# Changing a nanobody against a PepSY domain-containing protein

The surface covered by this nanobody consisted of an exposed strand and its neighbouring helices and loops. It belonged to a PepSY domain-containing protein from Pseudomonadota, shown here as what may be a single domain. All structures and binding outcomes were computed, not measured.

Target: MRYLTLPALLLCSPFALAATECTNADQSTWQDPERFQAQLKEQGYQISKFKITEGNCYEIYGFDKDKRKVEIYHDPVTGKAVKTEIAD

Starting nanobody: QVQLQESGGGLVQAGDSLRLSCAASGRNLYFLAMGWFRQAPGKEREFVAASGYTTEYADSVKGRFTISRNNAKNTVYLQMNSLKPEDTAVYYCVATRVSTGGPWDSEEEYEYWGQGTQVTVSS

A model of the two together, with the target as the first chain:
Amino acid sequence: MRYLTLPALLLCSPFALAATECTNADQSTWQDPERFQAQLKEQGYQISKFKITEGNCYEIYGFDKDKRKVEIYHDPVTGKAVKTEIAD
Amino acid sequence: QVQLQESGGGLVQAGDSLRLSCAASGRNLYFLAMGWFRQAPGKEREFVAASGYTTEYADSVKGRFTISRNNAKNTVYLQMNSLKPEDTAVYYCVATRVSTGGPWDSEEEYEYWGQGTQVTVSS
Repeated sequence: MRYLTLPALLLCSPFALAATECTNADQSTWQDPERFQAQLKEQGYQISKFKITEGNCYEIYGFDKDKRKVEIYHDPVTGKAVKTEIAD
Repeated sequence: QVQLQESGGGLVQAGDSLRLSCAASGRNLYFLAMGWFRQAPGKEREFVAASGYTTEYADSVKGRFTISRNNAKNTVYLQMNSLKPEDTAVYYCVATRVSTGGPWDSEEEYEYWGQGTQVTVSS
């Protein structure tokens, strides 16, 4: 009786999509989204779109103080930018 | 992956009160707004109330209906007092994680819609 042992296939997870992750903290610890947006506007940002992402980020689409088009993901607890994309 | 489930509908008499509930289930349940629309038979769907950055009510329900949220339970409520036959409709729960700065009374602002719950108010 012959037994063929196949080598263990390296099963890559089928995760082709990597969403930006900002926090696992409970929502009760997140900054108020209205106050957060107001603070960005005081810093000179224009906000065209605001989104709470699946990775628990405050994502904005808009323009920075230098009028550059930006997409920025923020940690909703600390308000710190986690990922910034600038279109020149 | 977000599902909204309404409950609390039923048959009542004019002047009665009802409380509708809507529980969200799924992933990433941190909504910018949750709210309610309704559709009476043969009529277009209309806005009722929303709880977002501001709380908004349709003129026809102001002073009679109160919206509230429990974010820890991912649930929105609609307390309906002094019900009228004109309030008879299917009530739809709505929610969204996205804002374009548009008004909360626009159907286009909402990503997620429940199946609806029937409220019938007899005279």

Residues were numbered sequentially along each chain, without an antibody numbering scheme. Each round changed the template, the best design up to that point, and was compared with it.

## Round 1: N28->H/Y30->S

Engineered into the starting design, N28->H/Y30->S loosened predicted binding. In CDR1, N28 had hydrogen-bonded to the backbone of target T53 and E54, while Y30 lay against target Q27, W30, I52 and N56. The variant could not be placed reliably. Serine probably covered too little of that patch, but the histidine may also have contributed. Both changes were dropped.

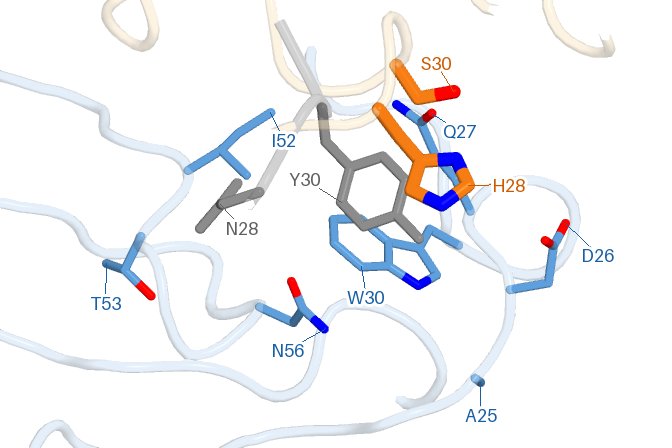
N28->H/Y30->S laid onto the earlier pose near target Q27, W30, I52 and T53, with old side chains gray, new ones orange and target residues blue. The close-ups each come from a single predicted structure, whose polar contacts are dashed; the description keeps to bonds found in a majority of the models.

## Round 2: Y53->A

Binding was evaluated for Y53->A, which was predicted to help. This CDR2 tyrosine had touched target P33 and E34 and hydrogen-bonded to Q37, whereas alanine reached only E34. The loss of contacts did not explain the gain. The variant became the template.

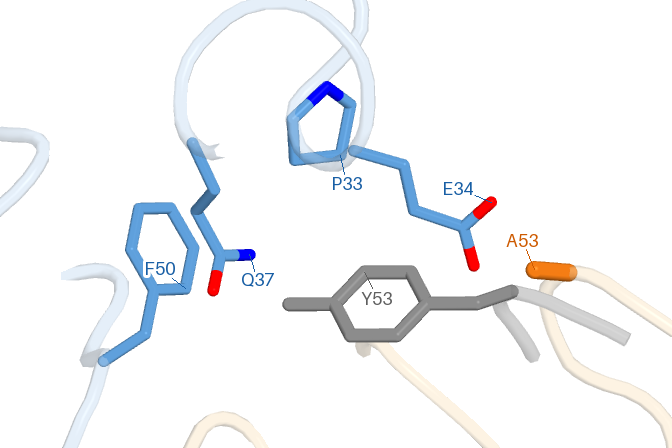
Y53->A beside target P33, E34, Q37 and F50.

## Round 3: Y30->N

In the modelled complex, Y30->N was an affinity-reducing change. The tyrosine had rested on target Q27, W30 and I52, and its replacement left the binder's position uncertain. As in round 1, a small polar residue seemed a poor substitute for a ring on this partly hydrophobic patch. Y30 stayed.

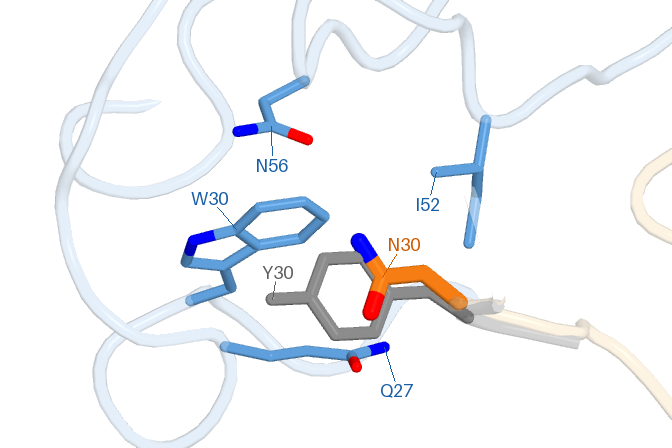
Y30->N near target Q27, W30, I52 and N56.

## Round 4: S99->Y/T100->N

S99->Y/T100->N appeared beneficial to predicted binding. In CDR3, S99 had offered only a backbone hydrogen bond to target F50. Tyrosine kept that bond, lay against target P33, F50 and I52, and hydrogen-bonded to E34, suiting a nonpolar patch with an acidic rim. T100 had merely grazed target S48 and K49, whereas asparagine hydrogen-bonded to Q37 and paired its backbone with that of F50.

The pose also shifted. Binder Q1, R27 and N28 gained polar contacts with target E54, E21 and N56, respectively, while binder Y30 left target W30 and binder L32 left P33 and F50. Neither change could be credited alone, and both entered the template.

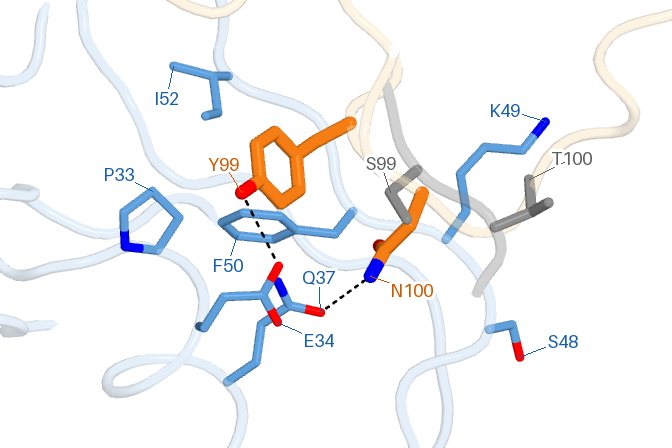
S99->Y/T100->N among target P33, E34, Q37, F50 and I52.

## Round 5: A53->Y/R97->Y

Introduced into the new template, A53->Y/R97->Y tightened predicted binding. A53 had by then lost steady contact, and the restored tyrosine touched and hydrogen-bonded to target E34. In CDR3, Y97 preserved arginine's backbone bond to target I52 and its contacts with T53 and E54, while adding nonpolar contact with I52. Binder F31 lost contact with target P33.

Tyrosine 53 had been worth removing in round 2, so its value may have depended on the pose, or Y97 may have supplied the gain. Both changes were carried forward.

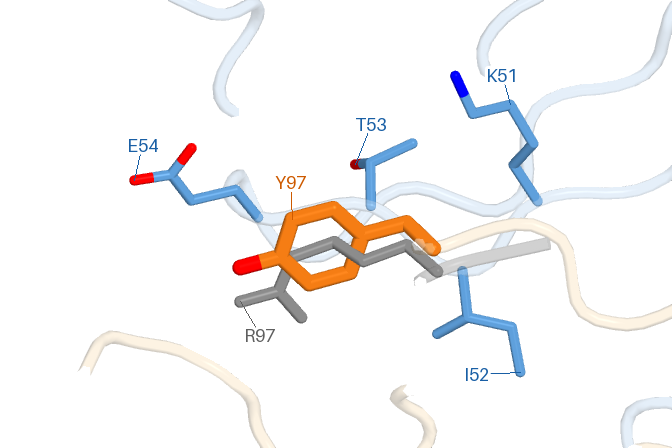
R97->Y alongside target K51, I52, T53 and E54.

## Round 6: Y30->W/Y99->W

When evaluated, Y30->W/Y99->W hurt predicted binding severely. Binder Y30 now only brushed target Q27, while Y99 occupied the patch around target P33, F50 and I52. No dependable complex emerged. Tryptophan may have been too bulky at 99 or unable to reproduce the bond to target E34, although position 30 could have shared the blame. The template stood.

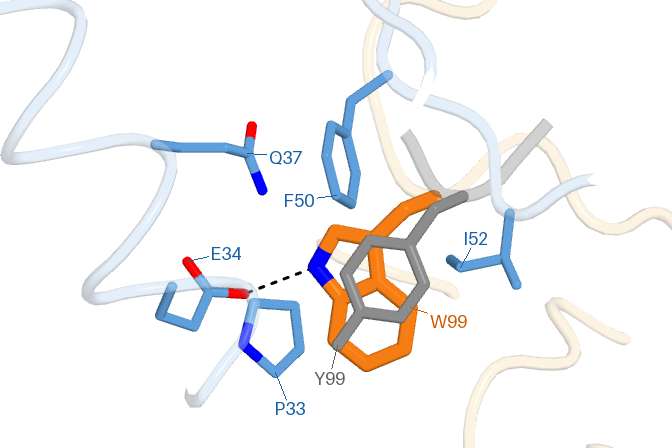
Y99->W near target P33, E34, F50 and I52.

## Round 7: Y99->E

For the computed complex, Y99->E was a strongly affinity-reducing change, and it was discarded. The binder no longer had a well-defined placement. Glutamate removed the ring from a hydrophobic patch and would have brought negative charge near target E34, both plausible penalties.

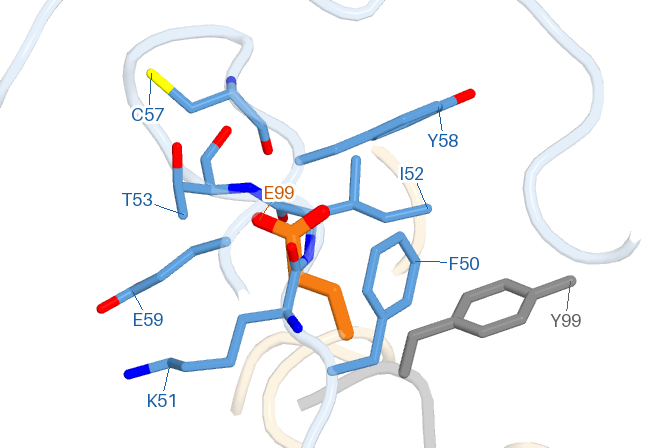
Y99->E laid onto the earlier pose, with target F50, K51, I52 and T53.

## Round 8: Y97->T/N100->D

Y97->T/N100->D appeared highly detrimental to predicted binding. Y97 had covered target I52, T53 and E54, and N100 had bonded to target Q37 and F50. The variant's pose was unresolved. Threonine offered less surface, and aspartate exchanged a hydrogen-bond-donating amide for a charge, so either could have been responsible. Neither was kept.

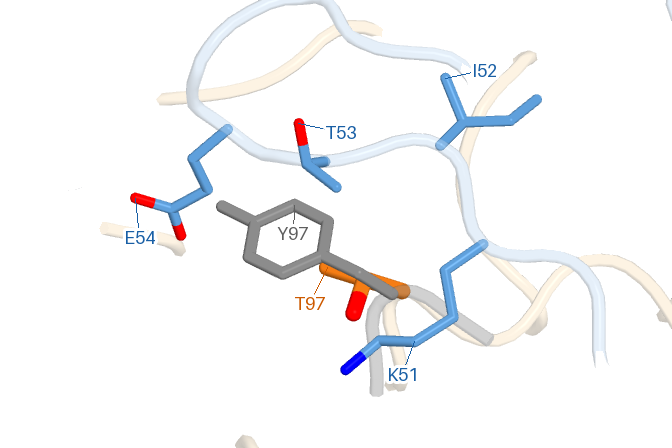
Y97->T beside target K51, I52, T53 and E54.

## Round 9: R27->G/Y99->F

Built into the template, R27->G/Y99->F greatly loosened predicted binding. In CDR1, glycine gave up arginine's salt bridge to target E21 and its hold on E54. F99 retained target P33 and F50, including the backbone bond, but lost I52 and, lacking a hydroxyl, the bond to E34.

Binder Y97 also slipped off target T53 and E54, while binder F31 gained P33 and Y58. The lost polar contacts probably mattered, but the pair did not isolate the hydroxyl's worth. It was set aside.

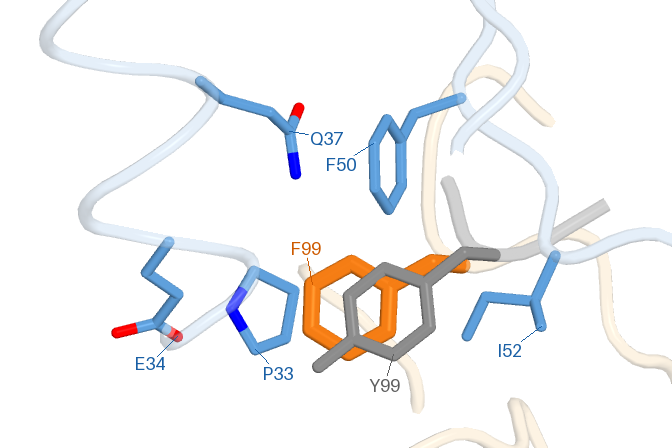
Y99->F among target P33, E34, F50 and I52.

## Round 10: Y99->L

Evaluation of Y99->L indicated that it would hurt binding greatly. Leucine kept the backbone bond and touched target F50 and I52, but missed P33 and E34. Binder R27 lost target E21 and E54, although binder N28 and F31 gained contact with Q27 and P33, respectively. Hydrophobicity alone seemed insufficient without tyrosine's reach and polar tip, and Y99 remained.

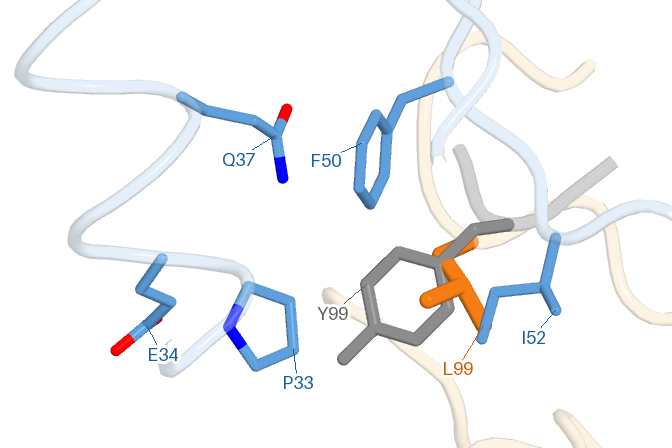
Y99->L beside target P33, E34, F50 and I52.

## Round 11: Y99->R/N100->K

With the binder modelled on its target, Y99->R/N100->K sharply reduced predicted affinity. No reliable arrangement replaced the original contacts with target P33, E34, Q37, F50 and I52. Although E34 was acidic, two flexible cations probably suited the nonpolar patch and nearby target lysines poorly. Their effects could not be separated, and both were dropped.

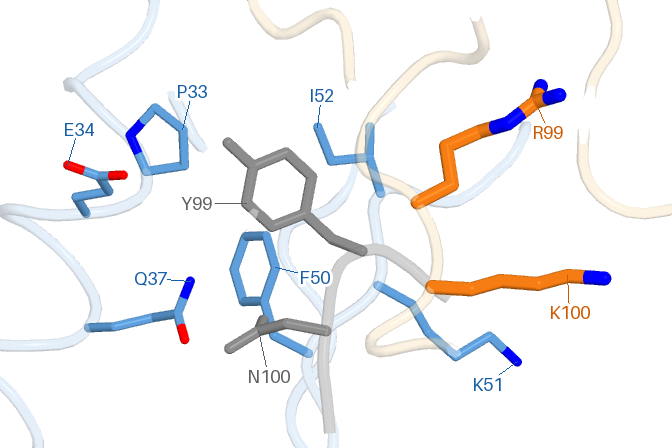
Y99->R/N100->K near target E34, Q37, F50, K51 and I52.

## Round 12: E109->Y

E109->Y appeared detrimental to computed binding. This CDR3 glutamate had formed a salt bridge with target K49, whereas tyrosine found no lasting partner. Binder Y97 also lost its side-chain contact with target I52. The charge pair seemed useful, and E109 was retained.

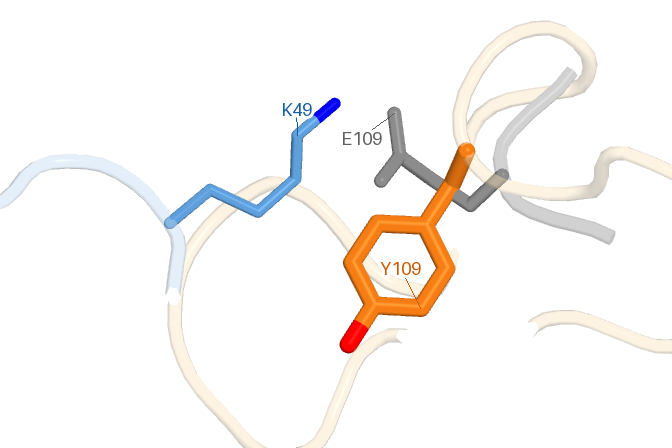
E109->Y with target K49.

## Round 13: N28->Y/Y112->K

Placed in the template, N28->Y/Y112->K was predicted to loosen binding considerably. N28 had hydrogen-bonded to target Q27 and the T53 backbone, while Y112 in CDR3 only skimmed target E54. The variant could not be positioned with confidence. As in round 1, a ring may have fitted the asparagine's site badly, but neither round changed that position alone. The template was unchanged.

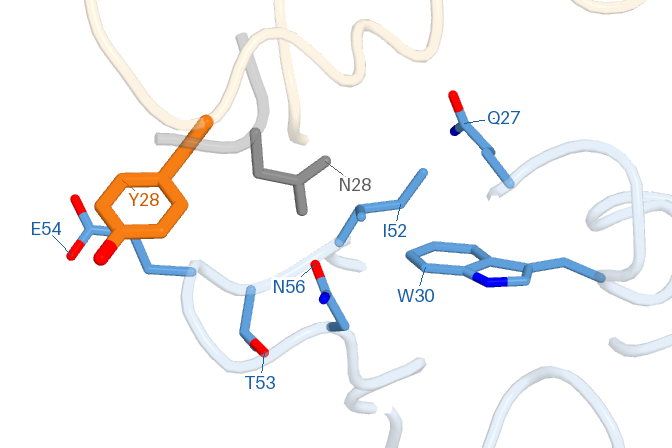
N28->Y near target Q27, T53, E54 and N56.

## Round 14: Y99->V/G102->Y

Binding was assessed for Y99->V/G102->Y, which was expected to hurt it badly. G102 in CDR3 had made only glancing contact with target K49, and the variant gave no trustworthy pose. Valine was probably too short to span target F50 and E34, while replacing glycine may have strained the loop. The pair was rejected.

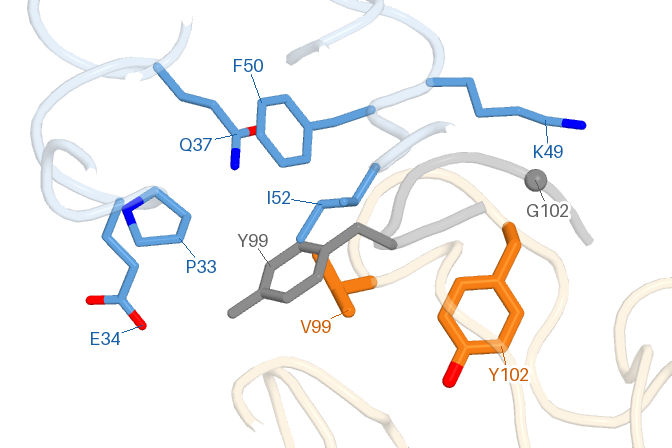
Y99->V/G102->Y near target P33, E34, K49, F50 and I52.

## Round 15: F31->N

In the predicted complex, F31->N was a strongly affinity-reducing change. This CDR1 ring lay against target Q27, W30 and I52, the patch once covered by binder Y30. Asparagine hydrogen-bonded to Q27 and still touched I52, but lost W30. Binder N28 also traded its bonds to target Q27 and T53 for one to the E54 backbone. A new hydrogen bond apparently could not replace aromatic coverage, so F31 stayed.

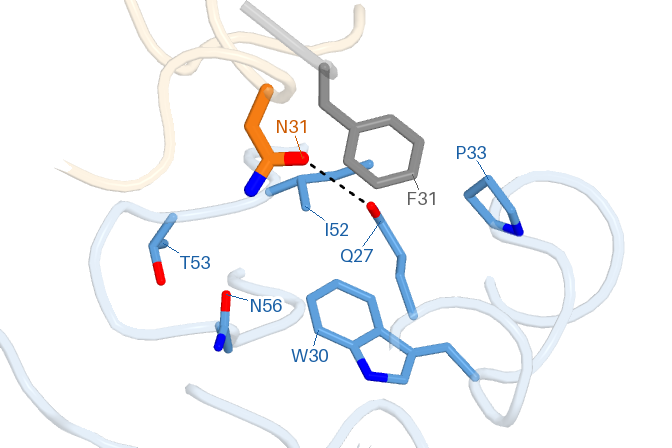
F31->N beside target Q27, W30 and I52.

## Round 16: E111->W

E111->W appeared very detrimental to predicted binding. In CDR3, tryptophan exchanged a salt bridge with target K51 for contact with T53 and E54. Binder R27 lost target E21 and E54, while binder N28, F31 and N100 gained contacts with Q27, P33 and the F50 backbone, respectively. These gains seemingly did not repay the lost charge pairs, and the change was dropped.

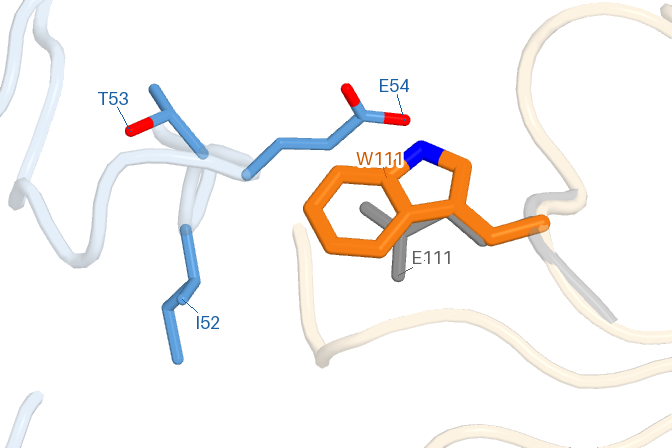
E111->W near target I52, T53 and E54, with the old binder laid onto the new pose.

## The final design

The best design came from round 5 and differed from the start by R97->Y/S99->Y/T100->N, position 53 having returned to tyrosine. Its predicted binding was far better than that of the starting nanobody, with moderate confidence in the modelled interface.

Final nanobody: QVQLQESGGGLVQAGDSLRLSCAASGRNLYFLAMGWFRQAPGKEREFVAASGYTTEYADSVKGRFTISRNNAKNTVYLQMNSLKPEDTAVYYCVATYVYNGGPWDSEEEYEYWGQGTQVTVSS

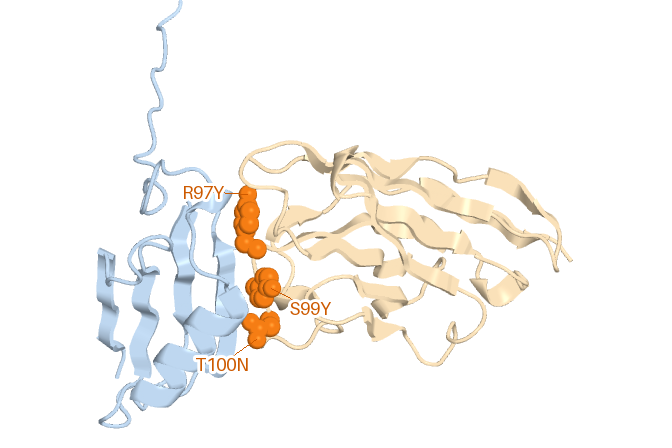
The final complex, with the target pale blue, the binder pale orange and side chains differing from the start as orange spheres.

## What the target wanted from a binder

The predictions favored a CDR3 running along the target strand, with backbone bonds from binder 97 to I52 and from 99 and 100 to F50, and with V98 against target K49 and K51. Tyrosine at 99 covered target P33, F50 and I52 while reaching E34, and every design that replaced it fared much worse. Binder Y97, N100 and Y53 completed this region, although none was shown individually to improve it.

The patch formed by target Q27, W30 and I52 favored an aromatic ring, supplied first by binder Y30 and later by F31. Around it and along the strand, the models favored matched polar partners: binder E109 with target K49, E111 with K51 and, less directly tested, R27 with E21 and N28 with Q27 and the T53 backbone. They disfavored small polar residues in place of the contacting CDR1 ring, charged or aliphatic residues at 99, and aromatic bulk in place of the salt-bridging glutamates.